# Mutating a minibinder along the strands of AlgF

The surface covered by this binder is a patch of strands and adjoining loops on AlgF, an alginate biosynthesis protein from Gammaproteobacteria. It mixes exposed backbone with hydrophobic and charged side chains.

Target sequence: MVRKLVSISCMALLWVAASMNAAVAQDDQAQLYDAVAPEGSAFVRVLNVTGNSVEVTLTSKINPQRVPAHQFGGYRFLPPGPSNITVAGISLDMELAPDSATTVVYDGQLLLLKDDIVEEPQKAQISFYNFTDTGVALKTLDGKHAVVDTLDPSNNGTRMVNEVKVGFSAYTGENSLASYEAQLLRKGRSYSYAIFGEAGDYRSIMWANSIDATE

Starting binder, 92 residues: DLDEKRRVFVSIHLADPRVPSLDVLDAVRDALPRSVDVTWGVETHKGERYLQLQLDYATVRFVKPLERRFGVVAVLFEGDGEPTSPAEVLAL

All structures and binding outcomes here were estimated by computation, and none was measured.

The binder's second strand paired with a target strand: W40, V42 and T44 made backbone hydrogen bonds to the target's A208, M206 and S204, respectively. Around this seam, the binder's S21 and R49 engaged target E181, its E43 and H45 engaged target R203, and its F9 rested on target P68 and W207. Each mutant was built from the best design up to that point, the parent sequence, and compared with it.

## E82R

With E82R, binding would probably have been unchanged. Glutamate and arginine alike only grazed target S53, so the reversed charge had no evident partner. The parent sequence was kept.

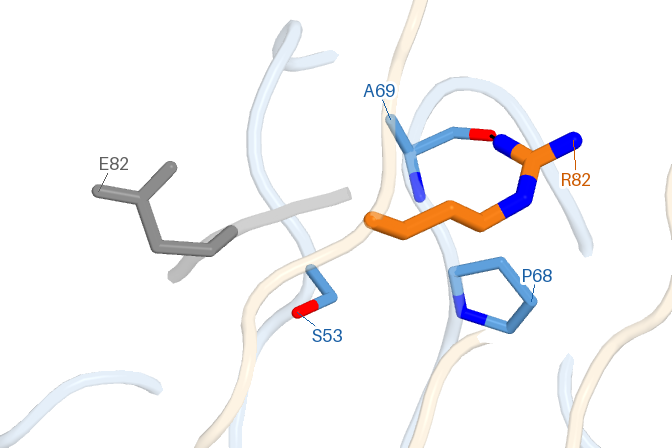
E82R near target S53, P68 and A69, with the old binder laid onto the new pose, the old side chain gray, the new one orange and target residues blue. These views use one predicted model apiece and draw its polar contacts as dashes; the text goes by what most predictions agree on, which may be fewer bonds.

## T44F + R49H + Q52T

Introduced together, T44F + R49H + Q52T lowered the predicted affinity. F44 preserved the backbone bond to target S204, and position 52 touched the target only lightly either way. The shorter, mostly neutral H49 lost arginine's salt bridge to target E181, a plausible but unisolated cause. The mutant was dropped.

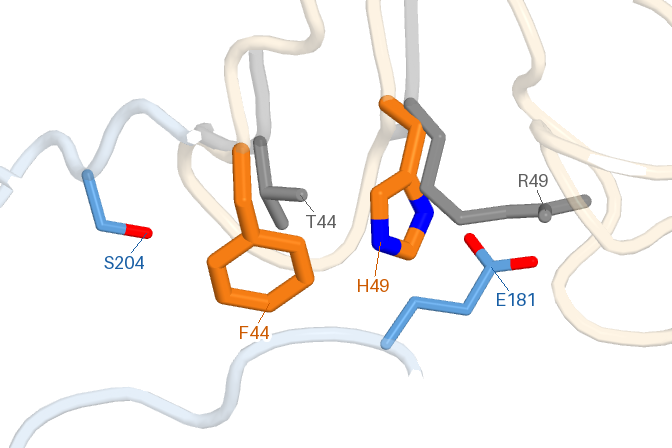
T44F and R49H with target E181 and S204.

## L22E

Carrying L22E, the modelled complex appeared more stable. Leucine in the binder's first helix had leaned on target Q183, whereas glutamate formed a salt bridge with target K165. The pose shifted, and the binder's S21 gained a hydrogen bond to Q183, although its F77 and G81 lost contacts. This polar patch probably suited a carboxylate better than a hydrocarbon. The mutant became the parent sequence.

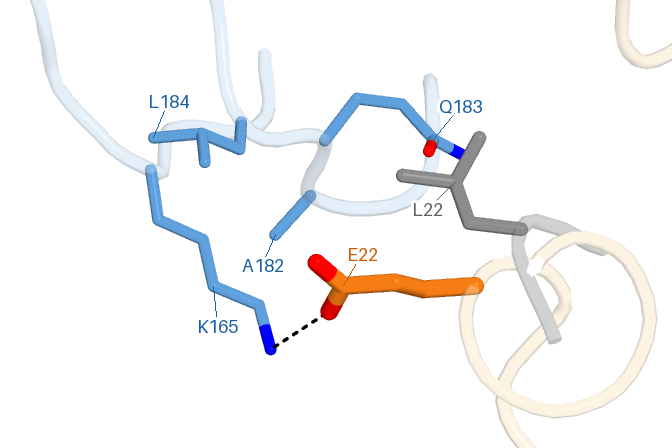
L22E with target K165, A182, Q183 and L184.

## E22D + G41D + K46R

Relative to the parent sequence, E22D + G41D + K46R was predicted to disfavor binding strongly. No reliable pose emerged, so new contacts could not be read. The binder's G41 had sat in the paired strand beside target M206 and W207, where aspartate might have added unwelcome bulk and charge. The other mutations could also have contributed, and none was kept.

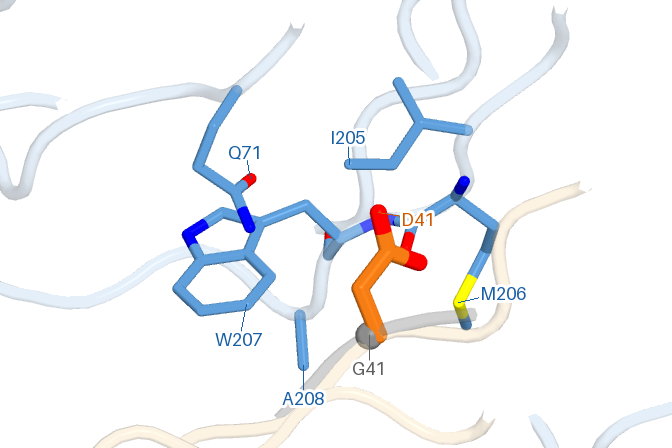
G41D laid onto the earlier pose, near target Q71, M206 and W207.

## E43L + T44L + E82Q

The prediction for E43L + T44L + E82Q was affinity-neutral. L43 traded the salt bridge to target R203 for hydrophobic contact with target I205, perhaps an even exchange. L44 kept the backbone bond to target S204, and Q82 found no steady partner. The parent sequence stayed.

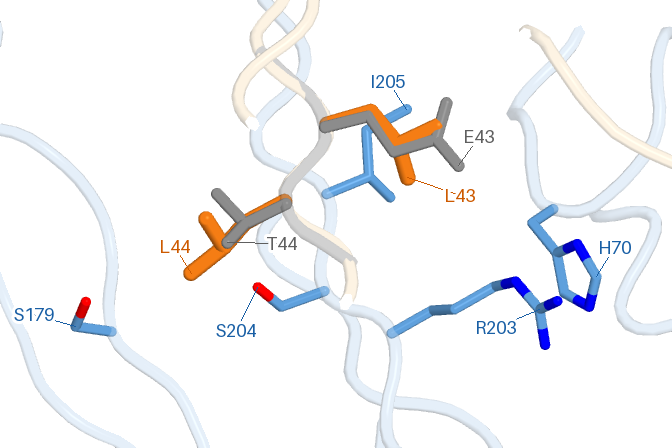
T44L and E43L with target R203, S204 and I205.

## G79Y

G79Y left the binder's computed grip as it was. The loop glycine had brushed target R66, and tyrosine made no lasting contact, so its ring apparently added nothing. It was not retained.

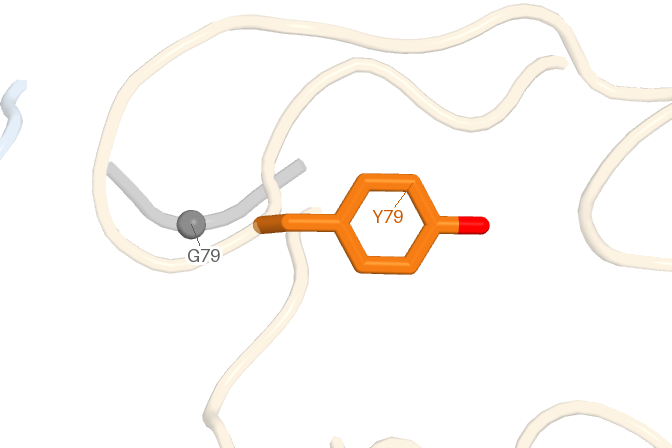
G79Y, with no target residue close enough to draw.

## S21K + H45E + R49L

With S21K + H45E + R49L, binding would probably have been severely compromised, and no credible pose was found. The parent's S21 had hydrogen-bonded to target E181 and Q183, its H45 to target D201 and R203, and its R49 had paired with E181. Leucine could not replace that charge, and glutamate may have repelled D201. Blame could not be divided, and all were discarded.

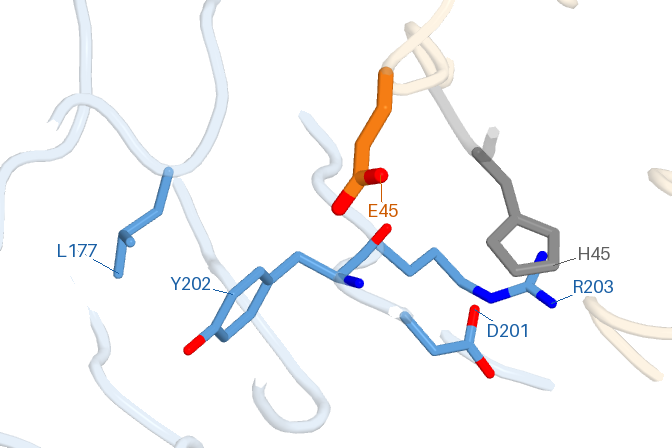
H45E laid onto the earlier pose, near target D201, Y202 and R203.

## V19L + V42L + E82W

Introducing V19L + V42L + E82W conserved the predicted affinity. The longer L42 reached target Q183 and M206 while keeping its backbone bond, but L19 and W82 made no steady contact. Losses at the binder's F9 and T39 may have offset the added packing. The parent sequence stood.

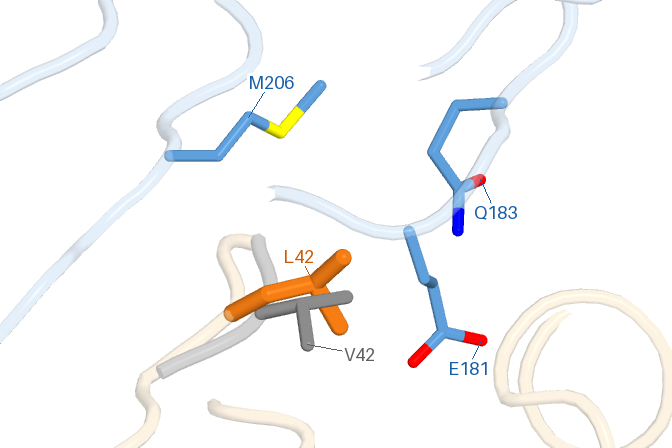
V42L with target E181, Q183 and M206.

## V42H

With V42H, the modelled complex looked as stable as before. Histidine kept valine's backbone bond to target M206 and added packing and a hydrogen bond with target Q183. Again the binder's T39 left target S210. The position evidently had room for more than valine, but H42 was not adopted.

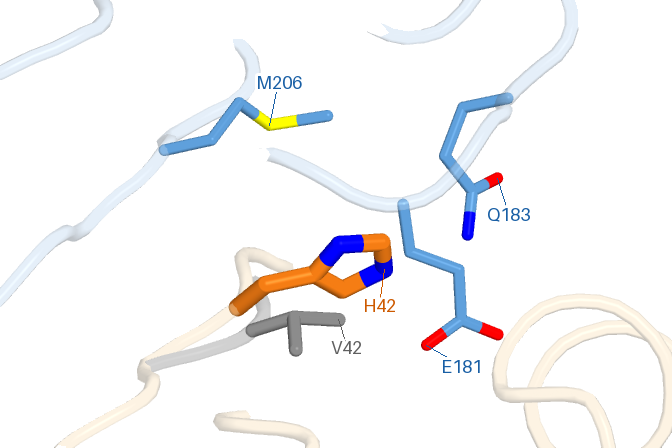
V42H with target E181, Q183 and M206.

## H45W

H45W seemed, in the model, to leave complex formation unaffected. Tryptophan lost histidine's hydrogen bond to target R203 but still lay against that residue and bonded to target D201. A ring with a hydrogen-bond donor may have been enough. H45 stayed.

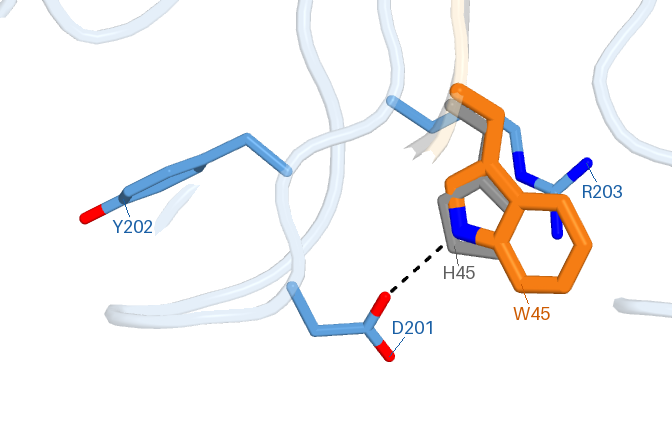
H45W with target D201, Y202 and R203.

## S21D + E22N + D37S

S21D + E22N + D37S was predicted to be affinity-neutral. D21 kept a hydrogen bond to target Q183 but put negative charge beside target E181, and N22 lost the salt bridge to target K165. Previously unengaged, position 37 now met target Y33. Either that compensated or the lost bonds were dispensable; the contacts did not settle it. Nothing was carried forward.

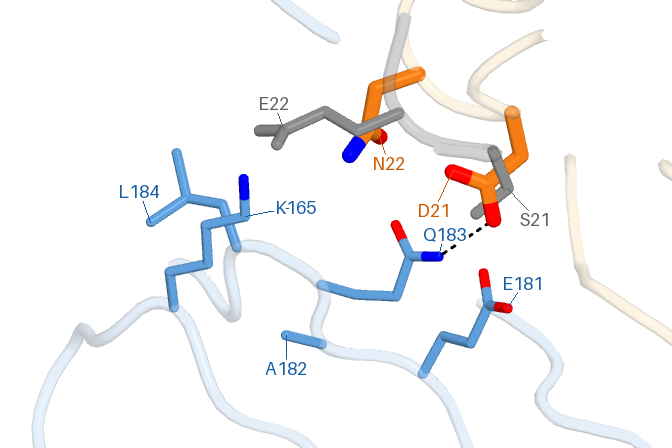
S21D and E22N with target K165, E181 and Q183.

## E22D + D37Q + W40F

After E22D + D37Q + W40F, the expected grip was unchanged. D22 maintained the salt bridge to target K165, making E22D a less likely culprit in its earlier combination. Q37 hydrogen-bonded to the backbone of target Y33 and I211. The smaller F40 lost target Q183 but kept its contacts with M206 and A208. The parent sequence remained.

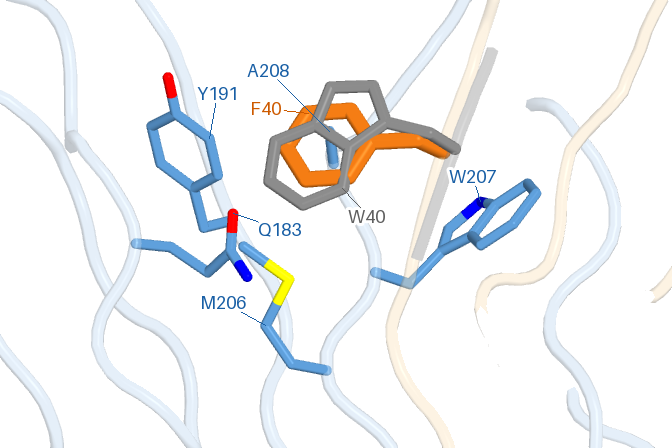
W40F with target Q183, M206 and A208.

## E82T

E82T would probably have left binding untouched. Neither side chain held a steady target contact from this loop, so there was little to gain or lose. E82 stayed.

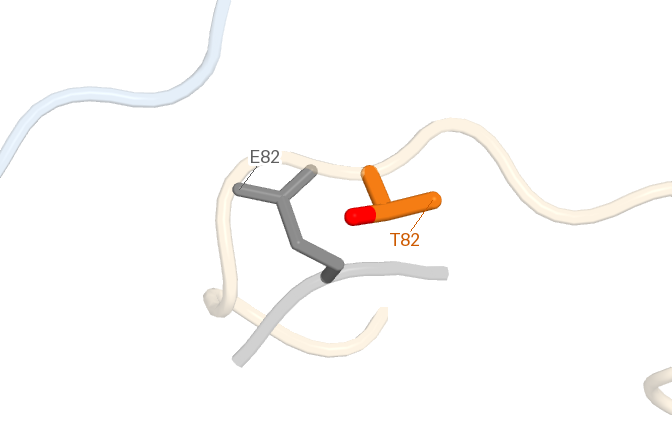
E82T, with the old binder laid onto the new pose and no target residue close enough to draw.

## A15P + R69E + D80H

Introduced into the binder, A15P + R69E + D80H improved the predicted affinity. Positions 15 and 69 had no steady target contact before or after, and H80, like the parent's aspartate, only skimmed target R66. The effect therefore looked indirect. In the shifted pose, the binder's R7 formed a salt bridge with target D212, its F9 left target Q71 and W207 for R66, and its E43 packed against target I205. No single mutation could be credited, and all entered the parent sequence.

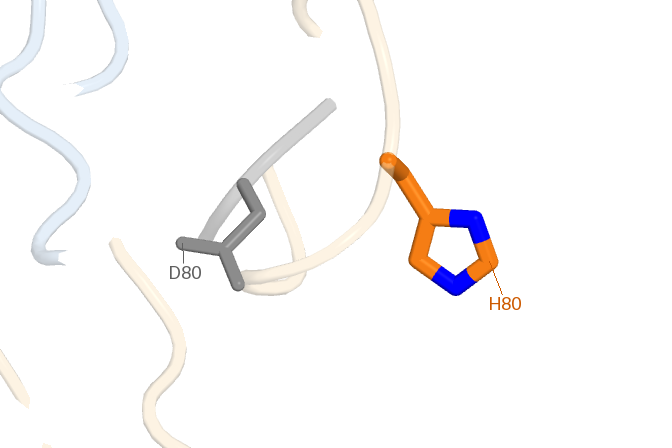
D80H, with the old binder laid onto the new pose and no target residue close enough to draw.

## G81A

Carrying G81A, the computed complex appeared less stable. Glycine had lightly touched target S53, while alanine grazed target R66. The binder's R7 lost target D212, and its F9 and L76 came away from R66. The loop may have needed glycine's backbone freedom, and G81 was kept.

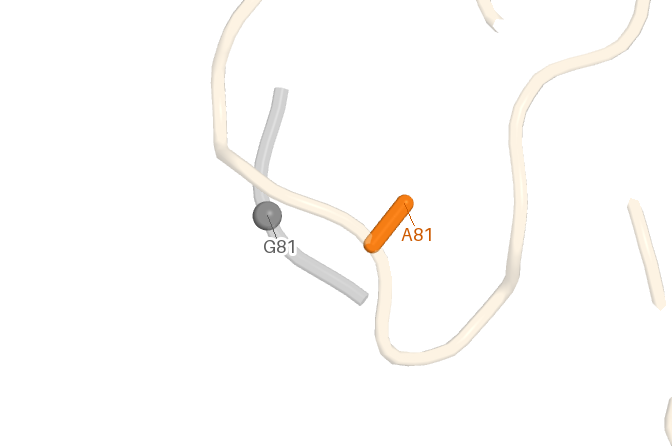
G81A, with no target residue close enough to draw.

## T39D + K46F + E82Y

T39D + K46F + E82Y was predicted to disfavor complex formation. D39 lost threonine's contact with target S210 and placed a charge against target W207. F46 and Y82 turned glancing contacts into packing on target D201 and P68, respectively. However, the binder's R7 again lost target D212, and its L76 and E78 lost interactions with target R66, possibly outweighing those gains. The mutant was set aside.

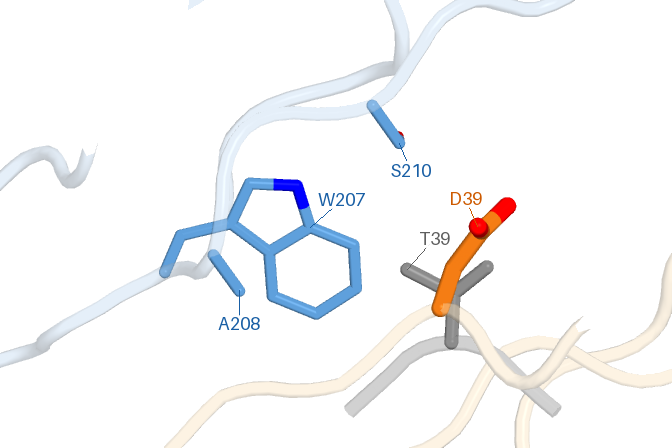
T39D with target W207, A208 and S210.

## V42F + E43K + E78L

The prediction for V42F + E43K + E78L was affinity-reducing. F42 added packing on target Q183. K43 bonded to the backbone of target A69 but could not pair with the positive R203. L78 lost glutamate's packing and hydrogen bond at target R66, and the binder's R7, F9 and L76 lost the same contacts as with G81A. These shared losses hinted that the R66 and D212 contacts mattered. The parent sequence was retained.

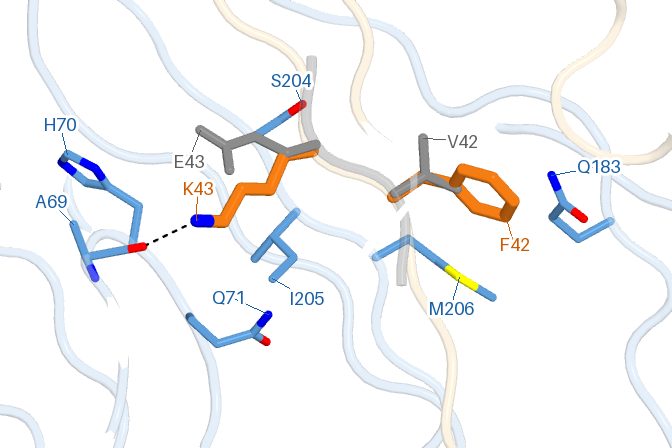
E43K and V42F with target A69, Q183 and I205.

## The resulting binder

The best design carried A15P + L22E + R69E + D80H. Its interface was confidently modelled, and its predicted binding was far better than that of the starting binder.

Final sequence: DLDEKRRVFVSIHLPDPRVPSEDVLDAVRDALPRSVDVTWGVETHKGERYLQLQLDYATVRFVKPLEREFGVVAVLFEGHGEPTSPAEVLAL

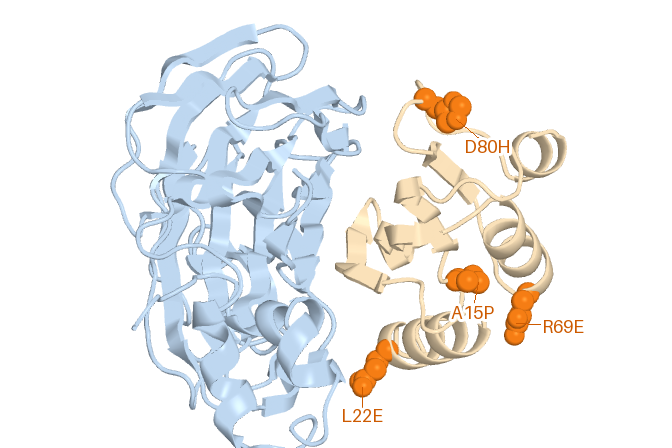
The final complex, with the target pale blue, the binder pale orange and side chains that differ from the start as orange spheres.

## What AlgF wants from a binder

The predictions favored a strand paired with target S204, M206 and A208 through binder positions 44, 42 and 40. Side chains there had latitude: binder position 40 accepted either aromatic tried, 42 accepted leucine or histidine, and 44 accepted leucine.

Around that strand, they favored a polar, preferably acidic, binder residue 22 near target K165, R49 against target E181, and a hydrogen-bonding ring at binder position 45 by target D201 and R203. In the best pose, the binder's R7 met target D212, while its F9, L76 and E78 gathered on target R66. Varying binder position 82 brought no predicted gain.

The clearest thing to avoid was replacing the binder's G81 with alanine. With less certainty, because they came in combinations, the predictions also argued against aspartate at binder positions 39 and 41, reversed charge at 43, glutamate at 45, and removing R49 or E78.